Q: A tyrosine sits on a helix of this archaeal RelE/ParE family toxin, from a type II toxin-antitoxin system, with both hydrophobic and charged neighbours. What does a nanobody need to bind there?

The target sequence is MPYEIIIPEKIQRIIDKKCDNHLKKRLYTKLLKLENAPQSYAKPLRVPLAGIWEIYFEKRWRVLFEINENEKMIIIVGFKHKDEMA

The starting nanobody is QVQLVESGGGLVQAGGSLRLSCAASGRTFSIKAMGWFRQAPGKEREFVAAIRWRDGSTYYADSVKGRFTISRDNAKNTVYLQMNSLKPEDTAVYYCAATNIDVEVLFQAELVRYWGQGTQVTVSS

Predicted complex (target, then binder):
Amino acid sequence: MPYEIIIPEKIQRIIDKKCDNHLKKRLYTKLLKLENAPQSYAKPLRVPLAGIWEIYFEKRWRVLFEINENEKMIIIVGFKHKDEMA
Amino acid sequence: QVQLVESGGGLVQAGGSLRLSCAASGRTFSIKAMGWFRQAPGKEREFVAAIRWRDGSTYYADSVKGRFTISRDNAKNTVYLQMNSLKPEDTAVYYCAATNIDVEVLFQAELVRYWGQGTQVTVSS
Repeated sequence: MPYEIIIPEKIQRIIDKKCDNHLKKRLYTKLLKLENAPQSYAKPLRVPLAGIWEIYFEKRWRVLFEINENEKMIIIVGFKHKDEMA
Repeated sequence: QVQLVESGGGLVQAGGSLRLSCAASGRTFSIKAMGWFRQAPGKEREFVAAIRWRDGSTYYADSVKGRFTISRDNAKNTVYLQMNSLKPEDTAVYYCAATNIDVEVLFQAELVRYWGQGTQVTVSS
């Protein structure tokens, strides 16, 4: 059963601000690939106390998400430029 | 999960009108957009109309602009398609669609993950 992708309003506003329509389409296509095998495309962050995962999007962007296995949900928790990462 | 239930299809003479409804249930808090596709016999499922939940923006295929109107009732998690000035080429199975992502996902059937069962619309000449 595929995972549902959830983008909270806070994250959606960040995406709207940082992405034009062409980039959004490519982003959403990339996010939908997570639905069947999120861990195949992602790496856990070091010290993942919150269980946060990361994928790269077009080299300069990072998408951060949590996986809720019980509810089969992928919750997007960050969308950041690589220069914004610590 | 999200479940979608369409209603309102039927047989109508050319020039007539129909109003389709689609009610969403289940994990509806995650819905970001809803819309409609249609599939005529021997054709691929094609985009008809969509509405973005957060700001009410509406989008239409060129073939239906000016004749069809999409609207919503947020309290009921329901979207409507008012179809006026119907033509025989509007004959198709109409499918409700929903997405957790954003309205742009509803422009391509391949990206849509939640579908209704379909309701038949037949327009006779």

A: We can compare replacements in the nanobody, making each candidate from the best design so far and judging it against that design. Every structure and binding verdict here is computed, not measured. Numbering runs sequentially along each chain, without an antibody scheme, so that tyrosine is the target's Y28.

Q: In the binder's CDR2, R54 forms a salt bridge with target D16. Is the R54W variant going to bind worse?

A: Yes, it is predicted to bind worse, and the starting design stays. The candidate has no reliably modelled position on the target. Trading a charge pair for a bulky neutral ring may be the cost.

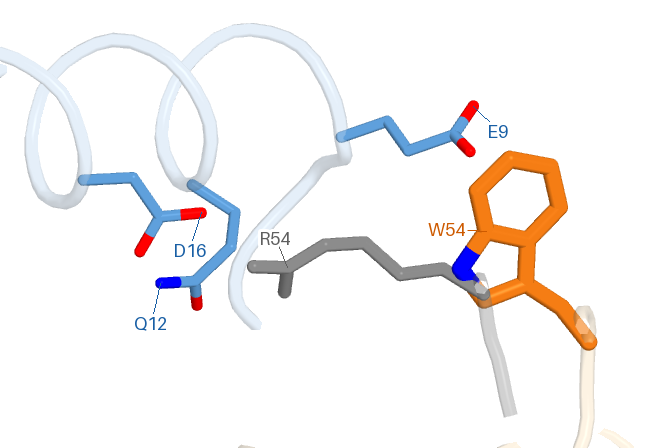
R54W is shown with the old side chain in gray, the new one in orange, and target E9, Q12 and D16 in blue. Here and below, any dashes link polar atoms that lie close in one sampled model; the description keeps to bonds found in a majority of the models.

Q: Binder R27 forms salt bridges with target E4 and E71, hydrogen-bonds to the E71 backbone and touches M73. R113 pairs with target E35, and Y114 hydrogen-bonds to target E4. Say whether R27S/R113H/Y114M raises binding.

A: It doesn't; it lowers predicted binding, and the new contacts are uncertain. Removing several partners for the target's glutamates probably hurts, though no single replacement can be blamed.

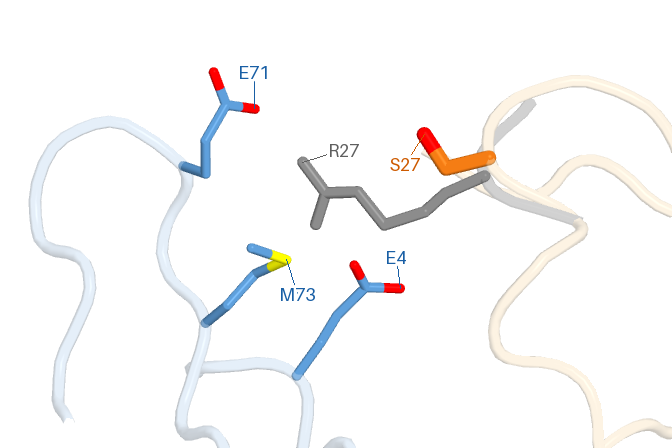
R27S is shown near target E4, E71 and M73, with the variant laid onto the earlier design's pose.

Q: In CDR3, I101 rests against target I5, Y28 and L32, while Q108 only grazes target K25. Is I101L/Q108D worth synthesizing if my goal is tighter binding?

A: Yes, likely worth it: predicted binding is far better, making this the best design so far. L101 keeps those contacts and also reaches target I7, and D108 forms a salt bridge with K25. Binder Q1 and L111 gain contact with target E4 and K25, respectively. A better hydrophobic fit and the new charge pair could both contribute.

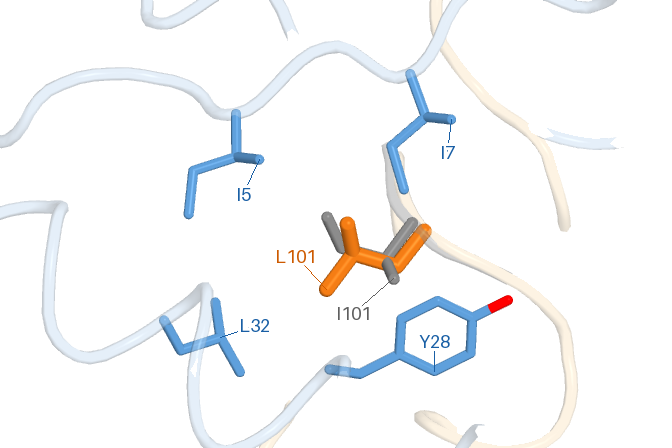
I101L is shown among target I5, I7, Y28 and L32.

Q: Next to L101 in that hydrophobic patch, binder D102 lies against target Y28, close to the like charge of target D16. Tell me what L101I/D102N does to affinity.

A: It lowers predicted affinity, so both replacements are dropped. I101 loses target I5 and I7, while N102 touches target Q12 and Y28. Binder R54 switches from target D16 to E9, and binder E104 now sits near D16. Poorer packing and a new repulsion may outweigh any relief from neutralizing D102.

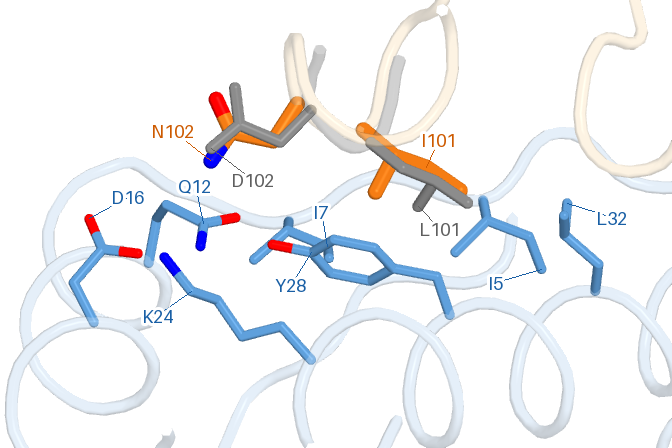
L101I/D102N is shown with target I5, I7, Q12, D16, Y28 and L32.

Q: Binder S30 in CDR1 just brushes target I6. In CDR3, A109 has no lasting contact, and Y114 both touches and hydrogen-bonds to target E4. What verdict would you give S30W/A109P/Y114H?

A: Favourable; modelled binding goes up, and all three are carried forward. W30 lies against I6, H114 keeps the hydrogen bond, and P109 still has no steady partner. Target E4 gains a hydrogen bond from binder N100 but loses contacts with binder Q1 and R27. Covering I6 plausibly helps, and proline may stiffen the loop, but their effects can't be separated.

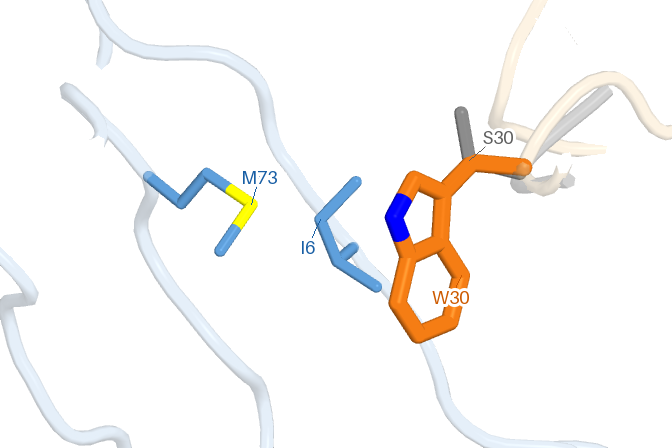
S30W is shown beside target I6 and M73.

Q: K32 in CDR1 hydrogen-bonds to the backbone of target I7. Is the K32G variant going to bind worse?

A: No, it is predicted to bind better and becomes the best design so far. G32 makes no steady contact, but binder N100 now settles against target I6. Removing the long lysine may let the neighbouring loop sit closer, repaying the lost hydrogen bond.

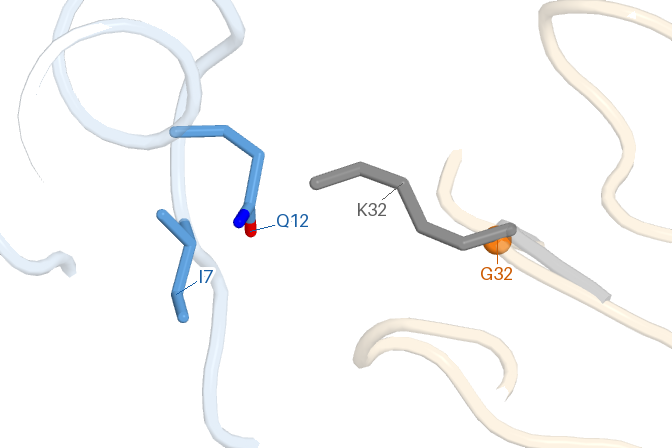
K32G is shown with target I7 and Q12.

Q: Binder R27 pairs with target E71, and R54 with target D16, while N100 hydrogen-bonds to target E4 and touches I6. Say whether R27S/R54F/N100H raises binding.

A: It doesn't; computed binding falls. S27 loses contact, F54 lies against target E9 and Q12, and H100 touches E4 and I6 without the hydrogen bond. Binder R52 takes over the bridge to D16, and binder D102 hydrogen-bonds to Q12, but these apparently don't make up for the lost polar contacts.

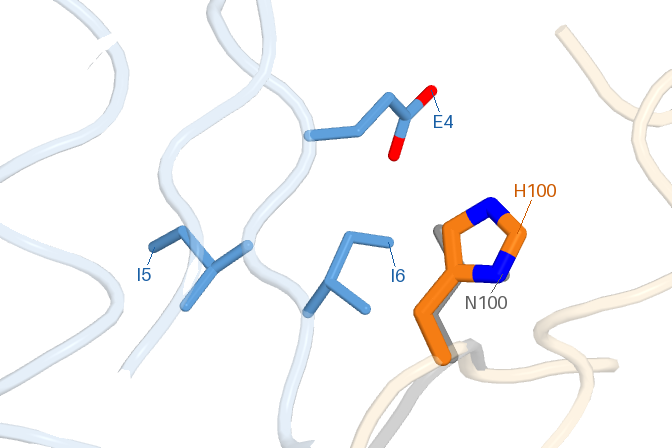
N100H is shown beside target E4, I5 and I6.

Q: Besides R27's bridge to target E71, binder D108 pairs with target K25, and binder L111 nestles against target K25, T29 and L32. Is R27I/D108H/L111F worth synthesizing for tighter binding?

A: No, it is expected to bind far worse, and its placement is too uncertain to read contacts from. Two salt-bridge partners are gone and phenylalanine may crowd the helix; any of these could matter.

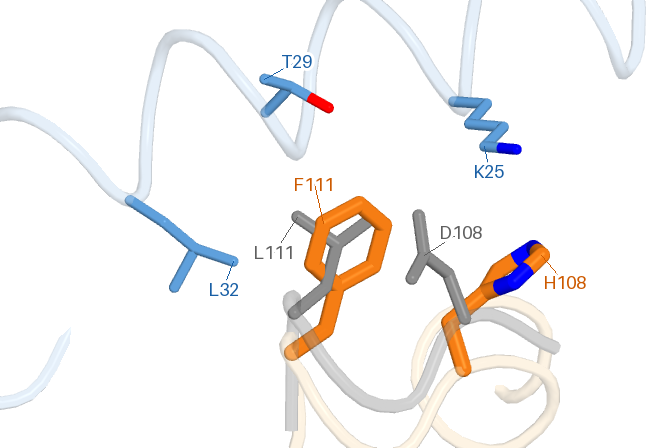
D108H/L111F is shown with target K25, T29 and L32.

Q: Binder D102 still touches target Y28, with the negative charge of target D16 nearby. What does D102I alone do to affinity?

A: It lowers predicted affinity sharply, leaving no dependable binding geometry. Removing a repulsion sounds attractive, but aspartate may suit these partly polar surroundings or help shape CDR3. Its contacts alone don't explain the loss.

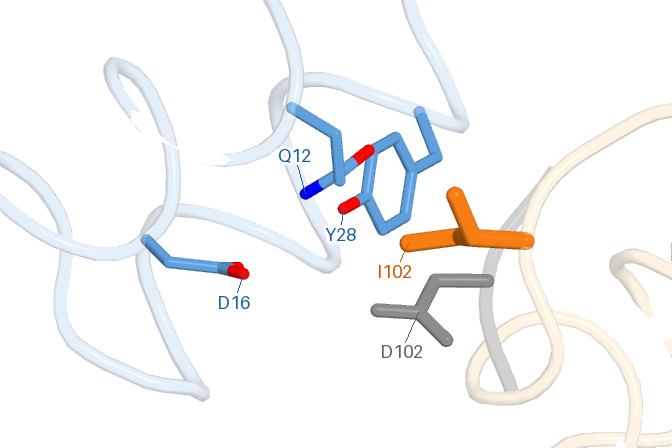
D102I is shown near target Q12, D16 and Y28.

Q: Binder L101 sits among target I5, I7, Y28 and L32, and D108 bridges to target K25. What is your verdict on L101Y/D108S?

A: Unfavourable; modelled binding goes down a long way. Y101 trades target L32 for L31 and hydrogen-bonds to target E35. S108 hardly reaches K25, which pairs with binder E110 instead. Binder N100 and D102 lose their packing against target I6 and Y28, respectively. The larger ring may displace the loop, and the substitute bridge may be a poorer anchor.

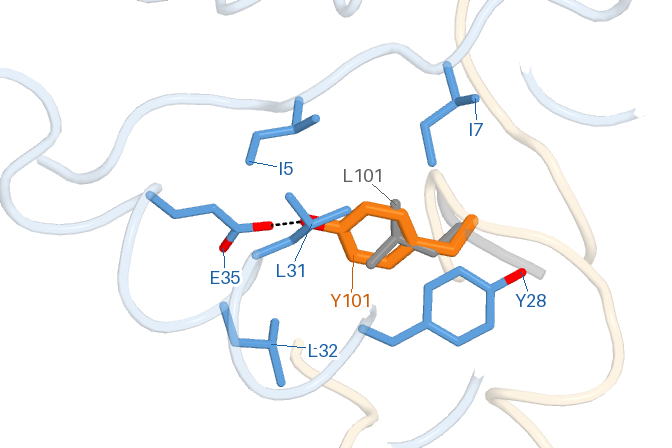
L101Y is shown among target I5, I7, Y28, L31, L32 and E35.

Q: With binder L101 in that same patch and D102 beside target Y28 and D16, L111 covers target K25, T29 and L32. Is L101P/D102R/L111F going to bind worse?

A: Yes, far worse in the prediction, with no trustworthy arrangement of the complex. Arginine could in principle pair with D16, but proline restricts the backbone and removes leucine's reach, while phenylalanine adds bulk. Which matters most is unclear.

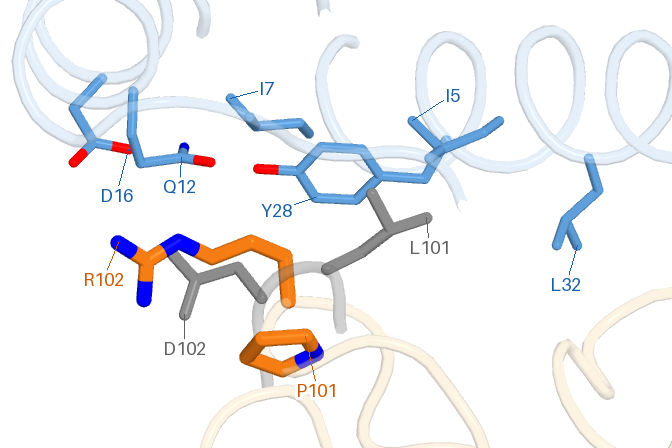
L101P/D102R is shown with target I5, I7, Q12, D16, Y28 and L32.

Q: Binder D108 and L111 both meet target K25, one through a salt bridge and the other by packing. Say whether D108T/L111R raises binding.

A: It doesn't; it greatly lowers predicted binding, and the contacts can't be assigned. A likely reason is that the pair removes the lysine's negative partner and puts a positive charge beside it, on a partly hydrophobic surface.

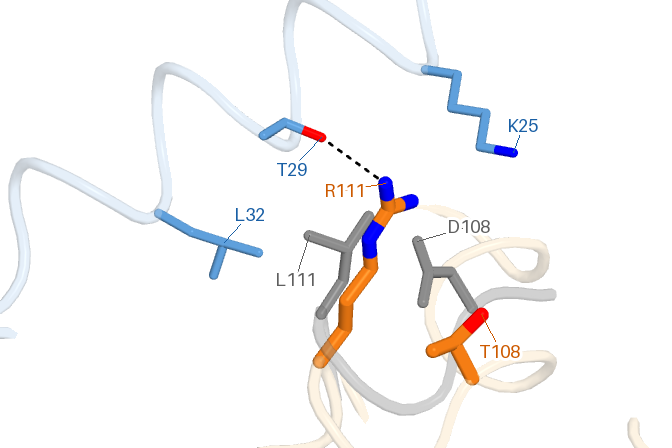
D108T/L111R is shown beside target K25, T29 and L32.

Q: Binder L101, E104 and V105 all touch target Y28, and E104 also forms a salt bridge with target K24. Is L101M/E104W/V105I worth making for tighter binding?

A: No, it is predicted to bind far worse. M101 keeps leucine's contacts and adds target L31, W104 touches target N21, K24 and Y28, and I105 stays on Y28. Binder D102 gains a hydrogen bond to Y28, but the K24 bridge disappears and binder L111 leaves target K25. The added bulk seems a poor exchange for the original fit and charge pairing.

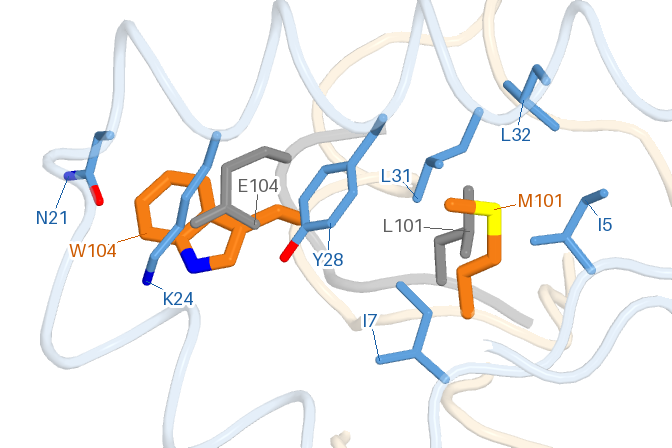
L101M/E104W is shown with target I5, I7, N21, K24, Y28, L31 and L32.

Q: Returning to binder D102, against target Y28 and near D16, tell me what D102L does to affinity.

A: It lowers computed affinity steeply, and no convincing docked structure emerges. Leucine and isoleucine fare alike despite branching differently, which suggests this position needs a small polar side chain.

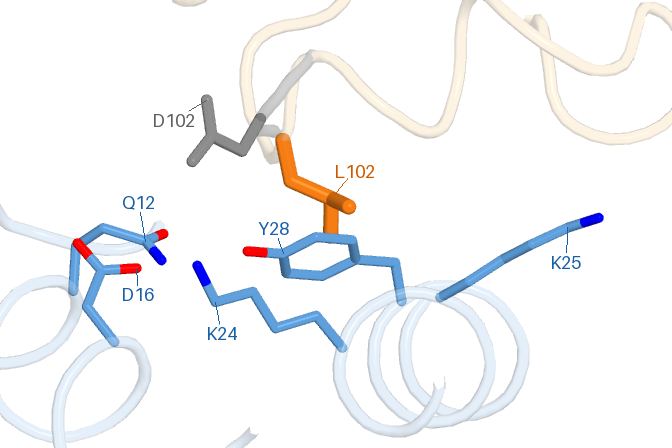
D102L is shown near target Q12, D16, K24, K25 and Y28, with the variant laid onto the earlier design's pose.

Q: Binder N100 hydrogen-bonds to target E4 and leans on target I6. What verdict would you give N100I?

A: Unfavourable; predicted binding drops heavily. I100 touches E4 but loses both the hydrogen bond and the I6 contact. Putting a hydrocarbon against a carboxylate in place of its bonding partner is probably costly.

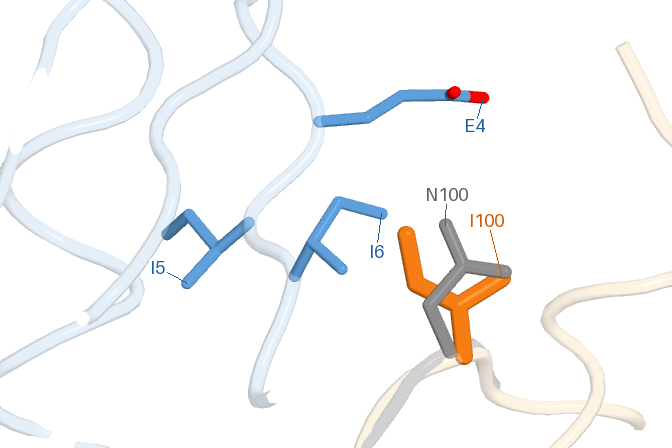
N100I is shown with target E4, I5 and I6.

Q: Binder R113 lies along target E35 and forms a salt bridge with it. Is the R113F variant going to bind worse?

A: Yes, it is expected to bind far worse, and where it would sit is unresolved. Phenylalanine can't pair with glutamate, so this single replacement suggests the bridge is an important anchor.

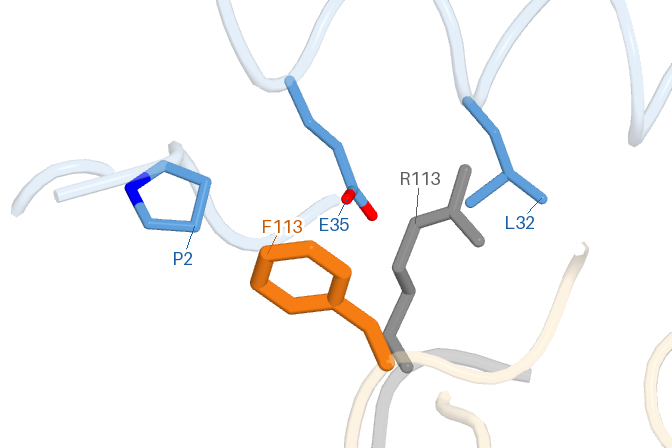
R113F is shown near target P2, L32 and E35.

Q: Given binder N100's hydrogen bond to target E4 and its contact with I6, say whether N100G raises binding.

A: It doesn't; it lowers modelled binding. G100 only skims target E4, I5, I6 and I7. Binder F29 gains contact with target M73, and binder W30 and H114 with E4. Glycine may cost less than isoleucine because it loses the hydrogen bond without pressing a hydrophobic group against the charge.

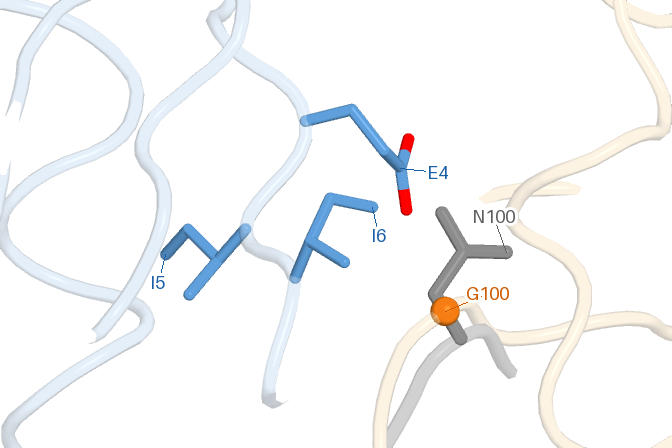
N100G is shown beside target E4, I5 and I6.

Q: Which design comes out best overall?

A: The one carrying S30W/K32G/I101L/Q108D/A109P/Y114H. It is predicted to bind far better than the start, with moderate confidence in its modelled interface.

Its sequence is QVQLVESGGGLVQAGGSLRLSCAASGRTFWIGAMGWFRQAPGKEREFVAAIRWRDGSTYYADSVKGRFTISRDNAKNTVYLQMNSLKPEDTAVYYCAATNLDVEVLFDPELVRHWGQGTQVTVSS

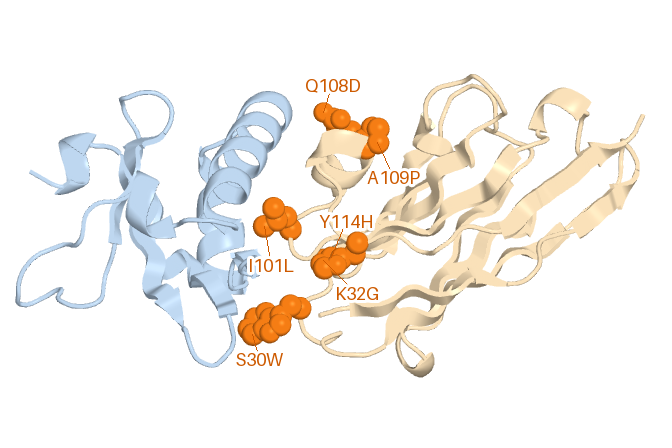
The whole final complex is shown with the target in pale blue, the binder in pale orange, and side chains that differ from the start as orange spheres.

Q: So what does this target want from a binder?

A: The predictions favor a closely fitted hydrophobic centre supplied by CDR3: leucine at 101 against target I5, I7, Y28 and L32, valine at 105 on Y28, and leucine at 111 along the helix. Around it they favor complementary charges, with binder E104 and D108 facing target K24 and K25, and binder R27, R54 and R113 facing target E71, D16 and E35, respectively.

Along the target's strand, they favor asparagine at binder position 100 to hydrogen-bond with E4, and glycine over lysine at 32. Binder W30 covers target I6, though its benefit, like that of L101 and D108, is seen only alongside other replacements.

They disfavor hydrophobic replacements at binder 100 or 102, even with D102 near a like charge, and aromatic rings in place of salt-bridging residues. Extra bulk in CDR3 can add contacts while predicted binding still falls.